The target is a phage head closure protein from Eubacteriales, and the sequence used may represent just one domain of it. The binder is a nanobody of 125 residues, with both chains numbered sequentially rather than by an antibody scheme.

Target sequence: MWDEVIELGNYIETIVHGEVIQTLEWTTIFANKKSVRQSEFYEARNLGLKPELVFEVHSFEFNNNEKIRFPIGVNGKEYDIIRAYDKGEKTELTVTSFTGGEV

Starting nanobody: QVQLVESGGGSVQAGGSLRLSCAASGNTSSLNFMGWFRQGPGKEREGVASIFIRSGNTYYTDSVKGRFTISQDNAKNTIYLQMNSLKPEDTAMYFCAGVASDGYGGPGFDDIDYWGRGTQVTVSS

In silico complex, binder last:
């Protein structure tokens, strides 16, 4: 049972007037929202990261994406994907939110 | 393969500032994540600050928030760590680290692909 709709983000490169530019493309998928496991939390903190949520998705949907947006849409909250855990048919994506260097 | 070279370490009195640099060379387009780690005397290596290269989003361990700033210059394939209000407990060897775009894995975060040699920071009281 999938209980959420999220957007997976991937940076693509395009050539515009001879310059390479990067744009962020979003793909809408189903997901289950889950809590961060305690071991994952401590390991991520040792890397200076603060995991916030886990989204479980079909493994086929994940293709080394770098971002999640949830709720969907331009006003949704953007997260960085800091770990993908492949469980076979499903993949758990651990995410953290950007805080912009806050104190 | 990627090489990471740190610079900018040194000795400073408490309250002082230092700026570390880490220049990346080689197949740098493969990097999606870079960061700074440190290891103090008799301590385990710990994360300090990190940056996602394409988004520019930054993350900090709690003990350095408000004092340290990580930034990047993509034209030079270089990240920086501006360290202000330094304390004696910031004394450590500081290492640059990098992760390639295909480095995501299973449980655990032992997916650092590249390490620099380190640069020493010493803060005296």
């Amino acid at each position: 049972m999938w209980d959420e709709v999220i957007e997976l983000g991937n940076y693509i490169e395009t050539i515009v007037h001879g310059e390479v530019i990067q744009t962020l493309e979003w793909t809408t998928i189903f997901a289950n929202k889950k809590s961060v496991r305690q071991s994952e939390f401590y390991e991520a903190r040792n890397l200076g990261l603060k995991p916030e949520l886990v989204f479980e998705v079909h493994s086929f949907e994940f293709n080394n994406n770098e971002k999640i947006r949830f709720p969907i849409g331009v006003n949704g909250k953007e997260y960085d994907i800091i770990r993908a855990y492949d469980k076979g048919e499903k993949t758990e994506l651990t995410v953290t939110s950007f805080t912009g260097g806050e104190v | 393969q990627v090489q990471l070279v740190e610079s900018g370490g040194g000795s400073v009195q408490a309250g002082g500032s230092l700026r570390l640099s880490c220049a990346a060379s080689g197949n740098t387009s493969s990097l999606n994540f870079m960061g700074w780690f440190r290891q103090g005397p008799g301590k385990e290596r710990e994360g300090v600050a990190s940056i996602f290269i394409r988004s520019g989003n930054t993350y900090y361990t709690d003990s350095v928030k408000g004092r340290f700033t990580i930034s990047q210059d993509n034209a030079k394939n270089t990240i920086y760590l501006q360290m202000n209000s330094l304390k004696p407990e910031d004394t450590a060897m500081y290492f640059c680290a990098g992760v390639a775009s295909d480095g995501y894995g299973g449980p655990g975060f032992d997916d650092i692909d590249y390490w620099g040699r380190g640069t020493q920071v010493t803060v005296s009281s």

The site spanned a helix running from about target Glu40 to Leu47, the loop holding Leu49, and neighbouring strands bearing Glu66 and Asp80 to Arg83. At the start, the nanobody's CDR2 lay over the strands, while CDR3 reached both strand and helix. All structures and binding outcomes here are computational estimates, and none was measured. Each candidate carried swaps in the nanobody and was compared with the working design, the best one up to that point.

## Candidate 1: Tyr104Phe

Tyr104Phe, in CDR3, was predicted to be neutral and was not kept. Tyrosine had hydrogen-bonded to the backbone of target Ile81 and rested against Ile82, Arg83 and Ala84, whereas phenylalanine only grazed Ala84. Those contacts seemed to have contributed little overall.

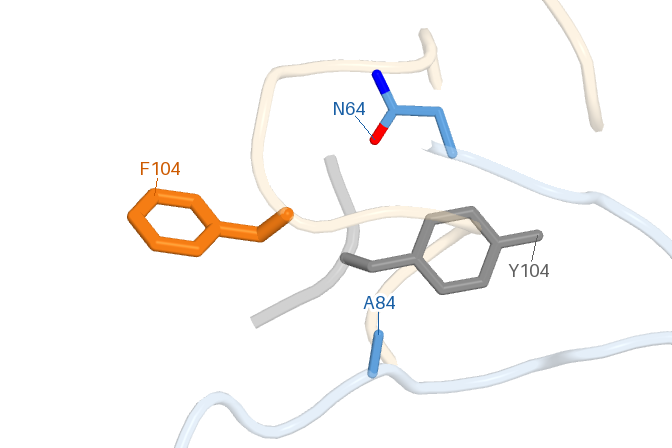
Tyr104Phe near target Asn64 and Ala84, with the old side chain gray, the new one orange and target residues blue. Throughout, dashed lines are the polar contacts of just the one model drawn; the text follows the consensus of the predictions, so the two can differ.

## Candidate 2: Ser50Asn/Pro107Gly

With Ser50Asn/Pro107Gly, predicted binding was reduced, and the pair was dropped. Ser50 in CDR2 had brushed target Leu47 and Leu49, and Pro107 in CDR3 had brushed Glu43 and Arg83. The variant could not be placed reliably. Glycine may have loosened the loop, but the effects of the two swaps could not be separated.

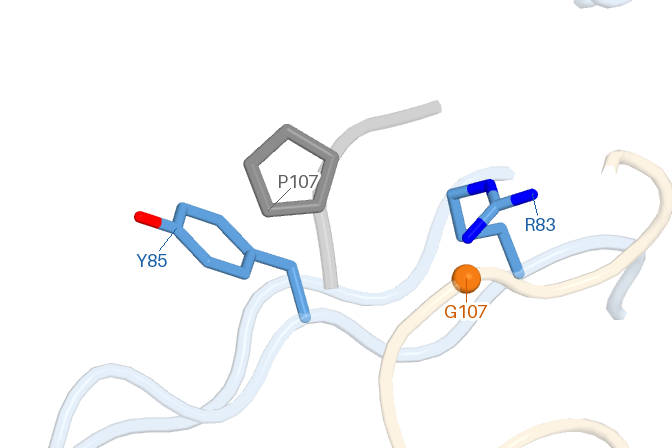
Pro107Gly beside target Arg83 and Tyr85.

## Candidate 3: Arg54Asn

Arg54Asn, in CDR2, was predicted to be strongly deleterious. Arginine had lain against target Tyr11 and Gln22 and formed a salt bridge with Glu66. Short, neutral asparagine probably lacked both the reach and the charge for this, and no dependable complex emerged.

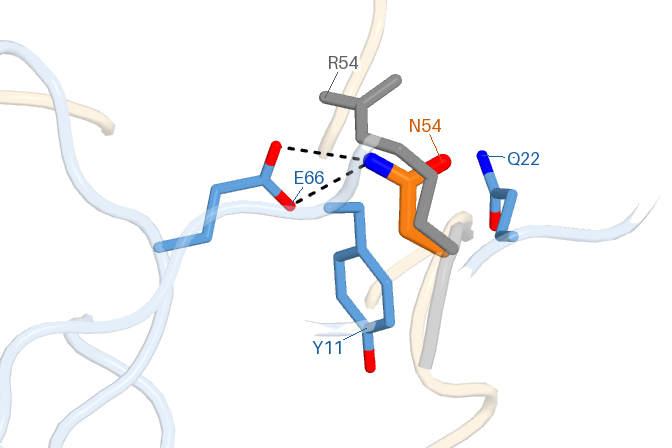
Arg54Asn with target Tyr11, Gln22 and Glu66.

## Candidate 4: Tyr104Ser/Gly108Pro

Tyr104Ser/Gly108Pro came out ahead in the prediction and became the working design. Serine gave up the tyrosine's contacts with target Ile81 through Ala84 and made no lasting ones of its own. Gly108 had only skimmed target Glu43 and Arg83, but proline settled against Ile82, and the neighbouring Pro107 gained packing on Ile81, Ile82 and Arg83. Binder Asn57 lost its packing against target Asp80. Consecutive prolines may have stiffened CDR3 in a useful shape, though neither swap was tested alone.

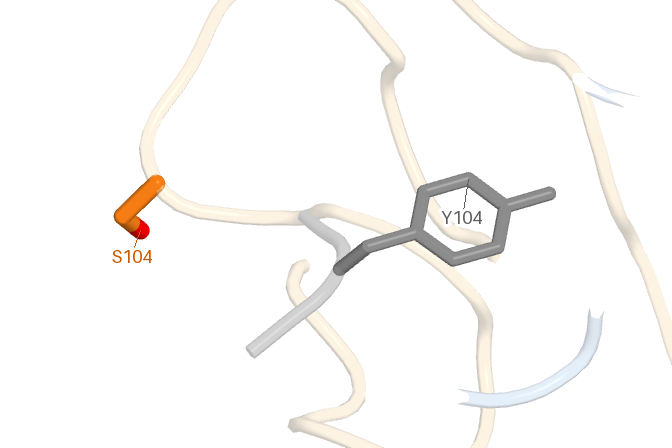
Tyr104Ser, with no target residue near enough to be drawn.

## Candidate 5: Tyr59Leu

The modelled interface deteriorated sharply with Tyr59Leu, leaving the binding geometry uncertain. This CDR2 tyrosine had spread across target Leu49, Asp80, Thr96, Ser97 and Phe98 and hydrogen-bonded to Asp80. Leucine remained hydrophobic but offered neither a flat ring nor a hydroxyl, which may explain the loss.

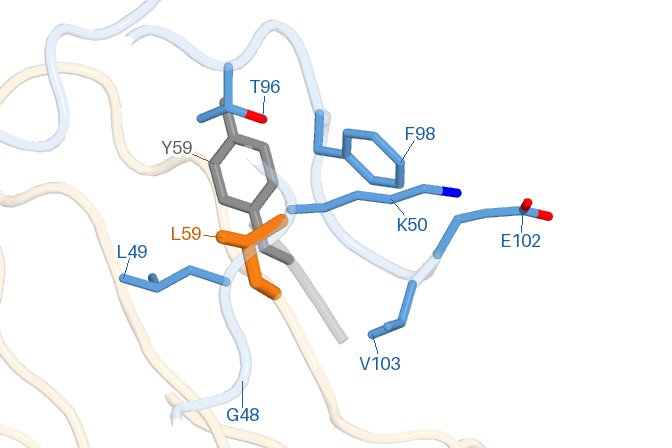
Tyr59Leu among target Leu49, Lys50, Thr96 and Phe98.

## Candidate 6: Phe52Ser

Phe52Ser, in CDR2, was predicted to bind far worse. The ring had rested on target Asp80, and without it the nanobody found no convincing placement. Serine was presumably too small to cover this part of the strand.

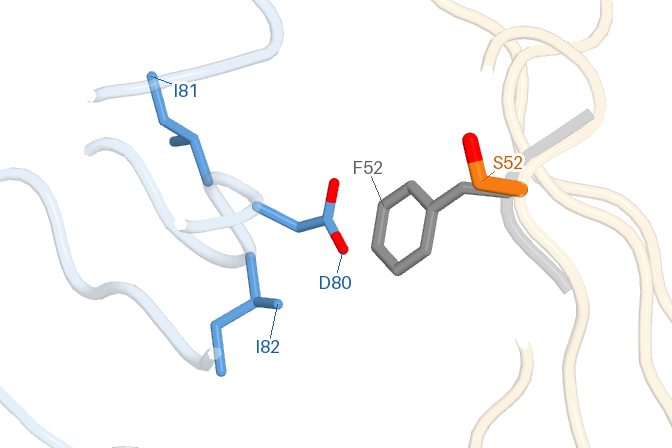
Phe52Ser opposite target Asp80, Ile81 and Ile82.

## Candidate 7: Phe52Ser/Arg54Lys

Phe52Ser/Arg54Lys fell far behind in the prediction, with no trustworthy pose. It removed the ring over target Asp80 and replaced the arginine that had met Tyr11, Gln22 and Glu66. Lysine kept the positive charge, but since Phe52Ser had already caused a large drop alone, its suitability remained open.

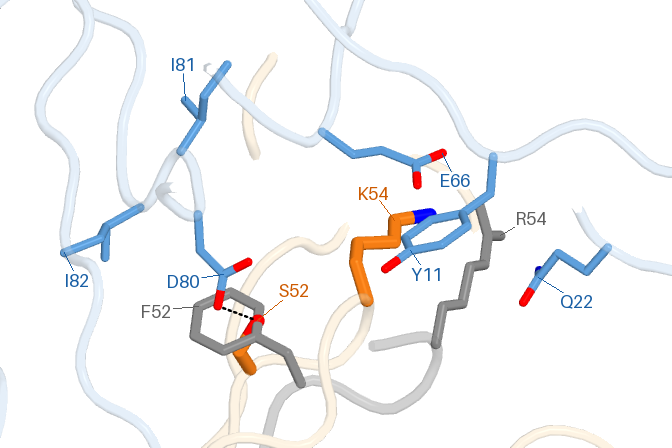
Phe52Ser/Arg54Lys with target Tyr11, Gln22, Glu66, Asp80 and Ile82.

## Candidate 8: Asn32Asp

Predicted binding was greatly reduced by Asn32Asp, in CDR1. Asparagine had made only glancing contact with target Glu66, yet the variant could not be docked with confidence. Aspartate is nearly the same shape, so repulsion from the glutamate was the likely cause.

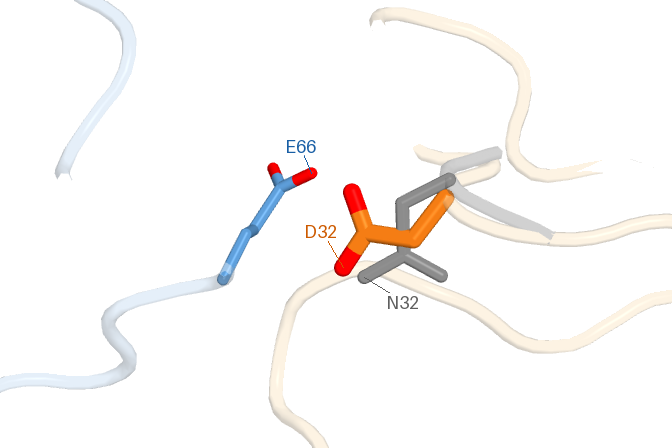
Asn32Asp next to target Glu66.

## Candidate 9: Ser55Ala

Ser55Ala was predicted to be highly deleterious and yielded no reliable complex. This CDR2 serine had only lightly touched target Tyr11 and Asp80, which did not explain so large an effect. Its hydroxyl may have helped to shape the loop.

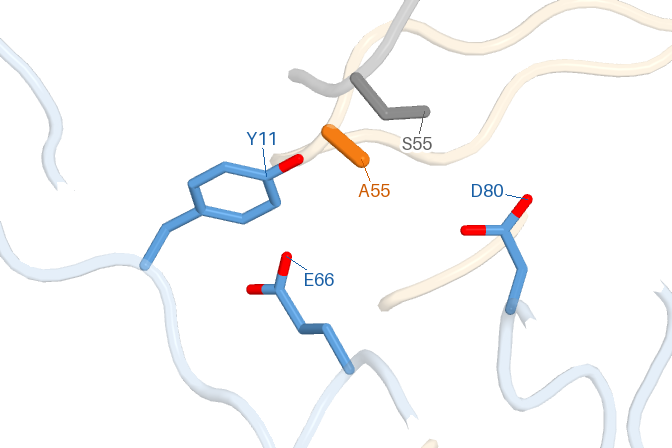
Ser55Ala near target Tyr11, Glu66 and Asp80.

## Candidate 10: Phe33Tyr

The modelled interface improved with Phe33Tyr, and the swap was carried forward. In the working design this CDR1 phenylalanine had held no consistent contact. Tyrosine packed against target Leu49 and Ile82 and hydrogen-bonded to the Ile82 backbone, so its hydroxyl plausibly anchored the ring on this hydrophobic patch. Binder Asn32 also gained a hydrogen bond to the target Ile81 backbone, and binder Ser101 met target Asn64, while binder Pro107 lost its packing on target Ile81 to Arg83.

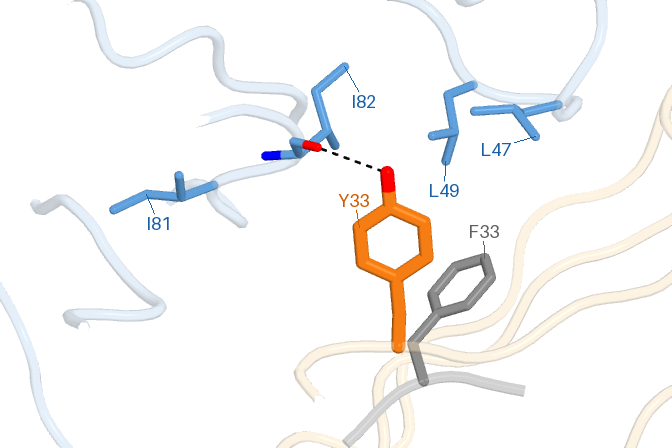
Phe33Tyr with target Leu47, Leu49, Ile81 and Ile82.

## Candidate 11: Asn57Phe

Asn57Phe, in CDR2, came out well behind in the prediction, and its pose was unresolved. Asparagine had hydrogen-bonded to target Asp80 while leaning on Phe98. Phenylalanine could not donate that bond and may have crowded the carboxylate with a nonpolar ring.

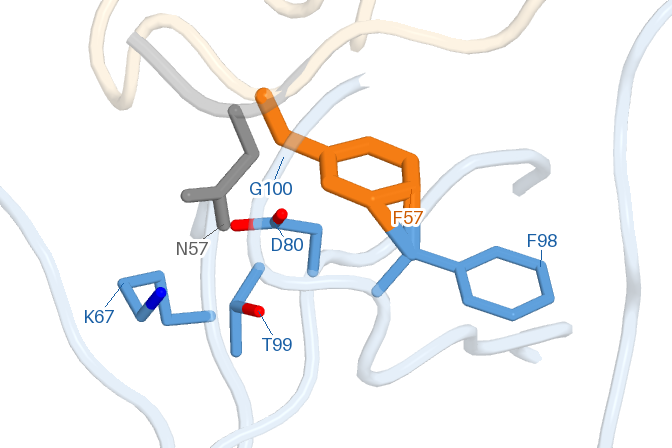
Asn57Phe near target Lys67, Asp80 and Phe98.

## Candidate 12: Tyr33Val

Tyr33Val was predicted to bind much worse. Tyrosine had spanned target Leu49 and Ile82 and bonded to the latter's backbone, whereas the valine variant had no clear bound position. As with phenylalanine, hydrophobicity alone seemed insufficient, and valine also lacked the reach.

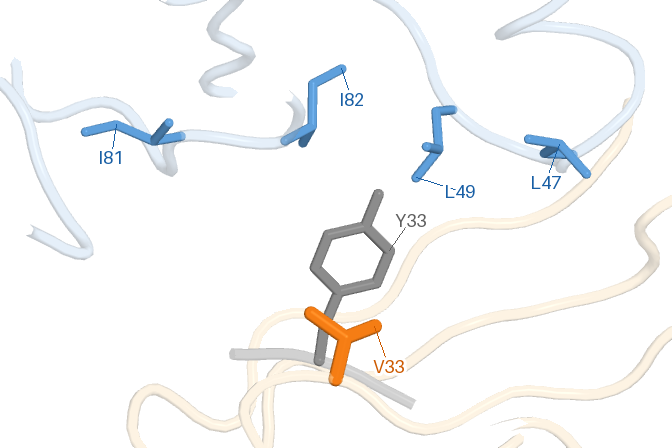
Tyr33Val facing target Leu49, Ile81 and Ile82.

## Candidate 13: Ser55Lys

With Ser55Lys the modelled interface deteriorated severely, and no credible pose remained. Serine's faint contacts with target Tyr11 and Asp80 again offered little explanation. Since both alanine and lysine fared badly, the position may need a small polar residue, even with an acidic target side chain nearby.

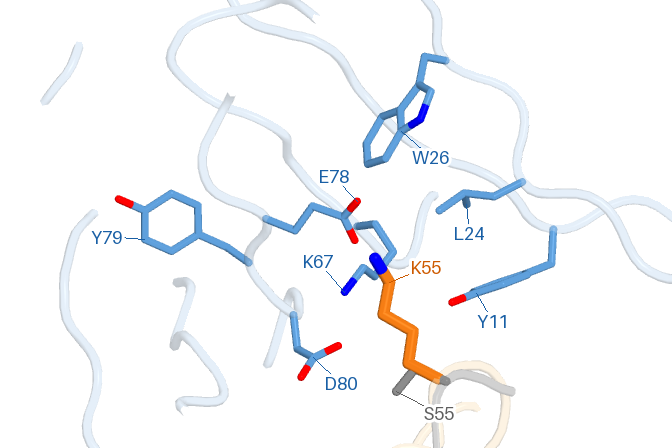
Ser55Lys among target Tyr11, Trp26, Lys67, Glu78 and Asp80.

## Candidate 14: Ser101Leu/Pro107Thr

Predicted binding was essentially unchanged by Ser101Leu/Pro107Thr, so this CDR3 pair was not adopted. Position 101 moved from target Asn64 and Glu66 to Ile81 and Arg83. Threonine packed against target Glu43, where proline had only grazed Arg83 and Tyr85, and binder Gly103 gained a backbone hydrogen bond with target Asp86. However, binder Asn32 lost its contacts with target Glu66 and Ile81, and binder Tyr33 left target Leu49. Gains and losses appeared to cancel.

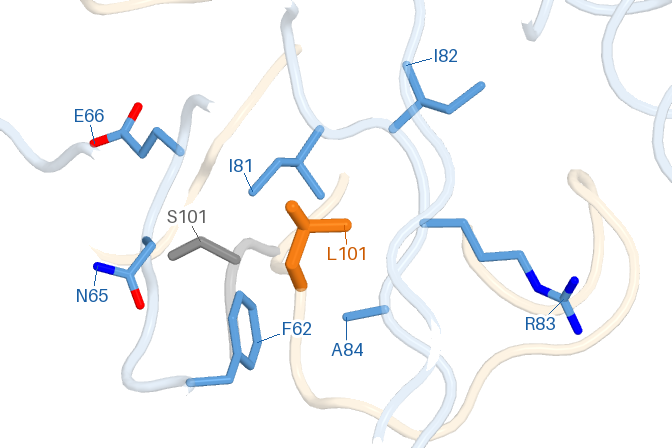
Ser101Leu near target Glu66, Ile81 and Arg83.

## Candidate 15: Tyr59Glu

Tyr59Glu was predicted to be very deleterious, and the complex became ill-defined. The ring had covered target Leu49, Thr96, Ser97 and Phe98, with a hydrogen bond to Asp80. Glutamate probably sacrificed that packing while bringing a like charge towards the aspartate.

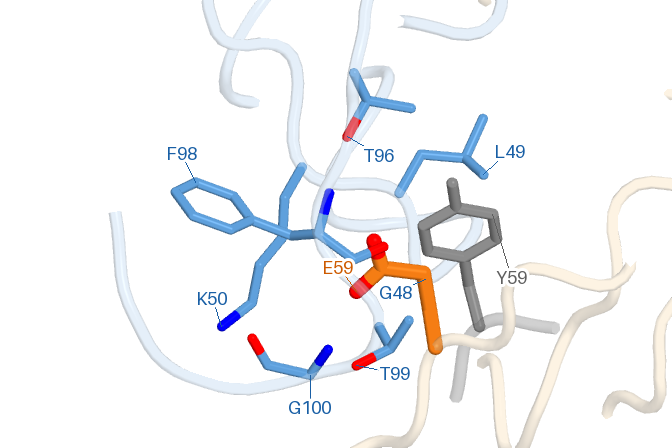
Tyr59Glu beside target Leu49, Lys50, Thr96 and Phe98.

## Candidate 16: Phe52Trp

Phe52Trp dropped far behind in the prediction. Phenylalanine had fitted against target Asp80 and Ile82, but tryptophan gave no settled arrangement. Taken with the serine result, this suggested a space that needs filling but cannot take a larger ring.

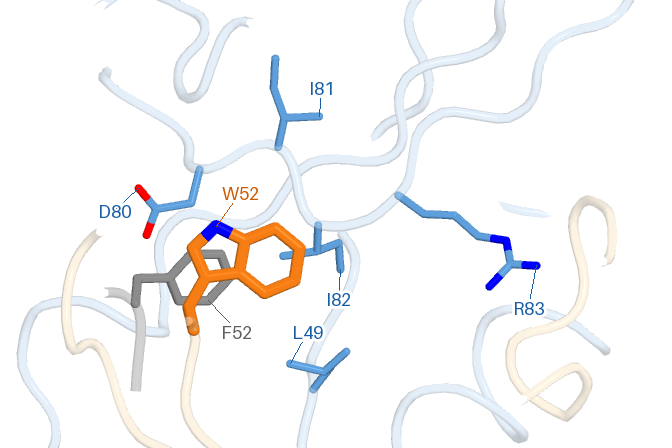
Phe52Trp against target Leu49, Asp80 and Ile82.

## Candidate 17: Tyr59Arg

For Tyr59Arg, predicted binding was heavily reduced, with no dependable pose. Arginine might in principle have paired with target Asp80, but it apparently could not replace the ring's fit from Leu49 across to Phe98. Hydrophobic, acidic and basic replacements had all fallen short, pointing to a need for tyrosine's combination of ring and hydroxyl.

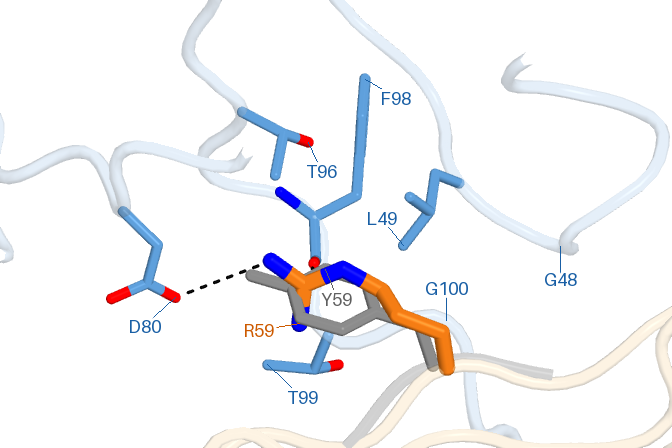
Tyr59Arg with target Leu49, Asp80, Thr96 and Phe98.

## Candidate 18: Ser50Asn

Ser50Asn was predicted to bind far better and joined the working design. Serine had scarcely reached target Leu49, whereas asparagine packed against it and hydrogen-bonded to the backbone of Leu47. The longer amide seemed well suited to the end of the helix, where backbone carbonyls often lack partners. The same swap had been part of the losing candidate 2, so either Pro107Gly had masked its benefit or that benefit depended on the swaps adopted since.

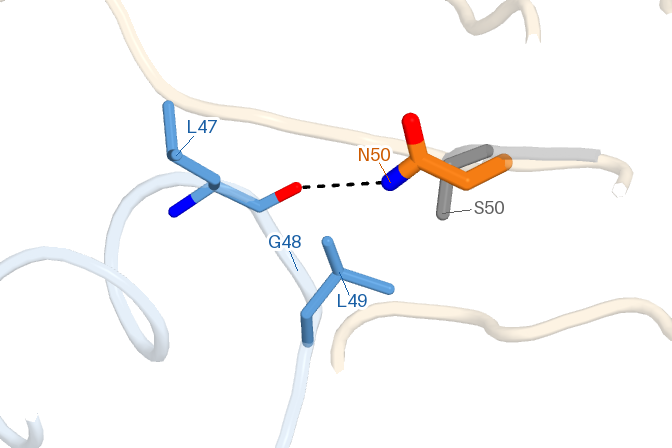
Ser50Asn beside target Leu47, Gly48 and Leu49.

## Candidate 19: Thr58Lys

Thr58Lys, in CDR2, was predicted to be neutral and was left out. Threonine had skimmed target Phe98, and lysine instead lay against Val103 at the target's C-terminus. This peripheral contact appeared to add little.

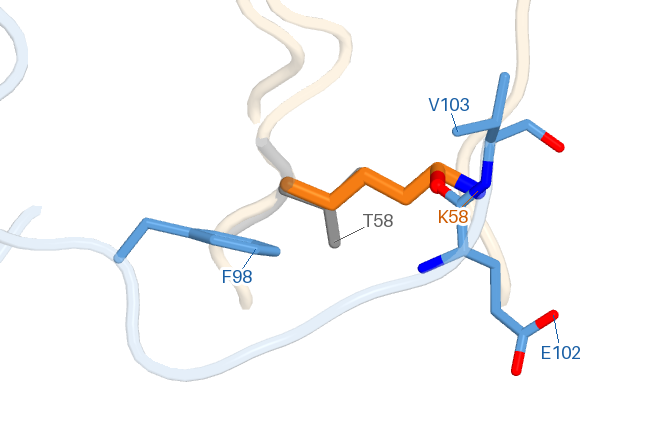
Thr58Lys near target Phe98, Glu102 and Val103.

## The final design

Candidate 18 was the best overall. It carried Phe33Tyr/Ser50Asn/Tyr104Ser/Gly108Pro and was predicted to bind far better than the starting nanobody, with a confidently modelled interface.

Final nanobody: QVQLVESGGGSVQAGGSLRLSCAASGNTSSLNYMGWFRQGPGKEREGVANIFIRSGNTYYTDSVKGRFTISQDNAKNTIYLQMNSLKPEDTAMYFCAGVASDGSGGPPFDDIDYWGRGTQVTVSS

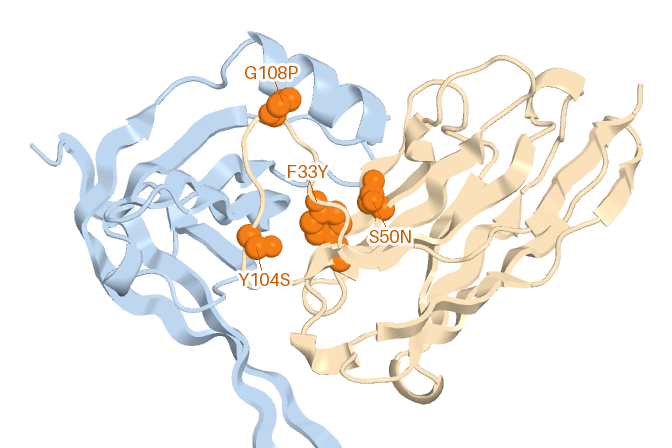
The final complex, with the target pale blue, the binder pale orange and side chains that differ from the start as orange spheres.

## What the target wants

The predictions favored side chains that both packed and hydrogen-bonded. Binder Tyr33 and Asn50 shared target Leu49 and bonded to the backbones of Ile82 and Leu47, respectively. Target Asp80 was best served by a ring of phenylalanine's size at binder position 52, with hydrogen bonds from Asn57 and Tyr59. Near target Glu66, the predictions favored the long, positive Arg54 and a neutral Asn32, and Ser55 was worth keeping despite its sparse contacts.

In CDR3, Ser104 and Pro108 were favored as a pair, while positions 101 and 107, like 58 in CDR2, showed some tolerance. Binder Phe109 lay between the target helix and Ile82 and Arg83, and framework Phe37 and Gly47 met target Leu47 and Asn46, though none of these was varied.

The predictions argued against adding negative charge near target Glu66 or Asp80, shrinking the aromatic residues at binder positions 33, 52 and 59, shortening and neutralizing Arg54, and adding bulk at 52, 55 or 57.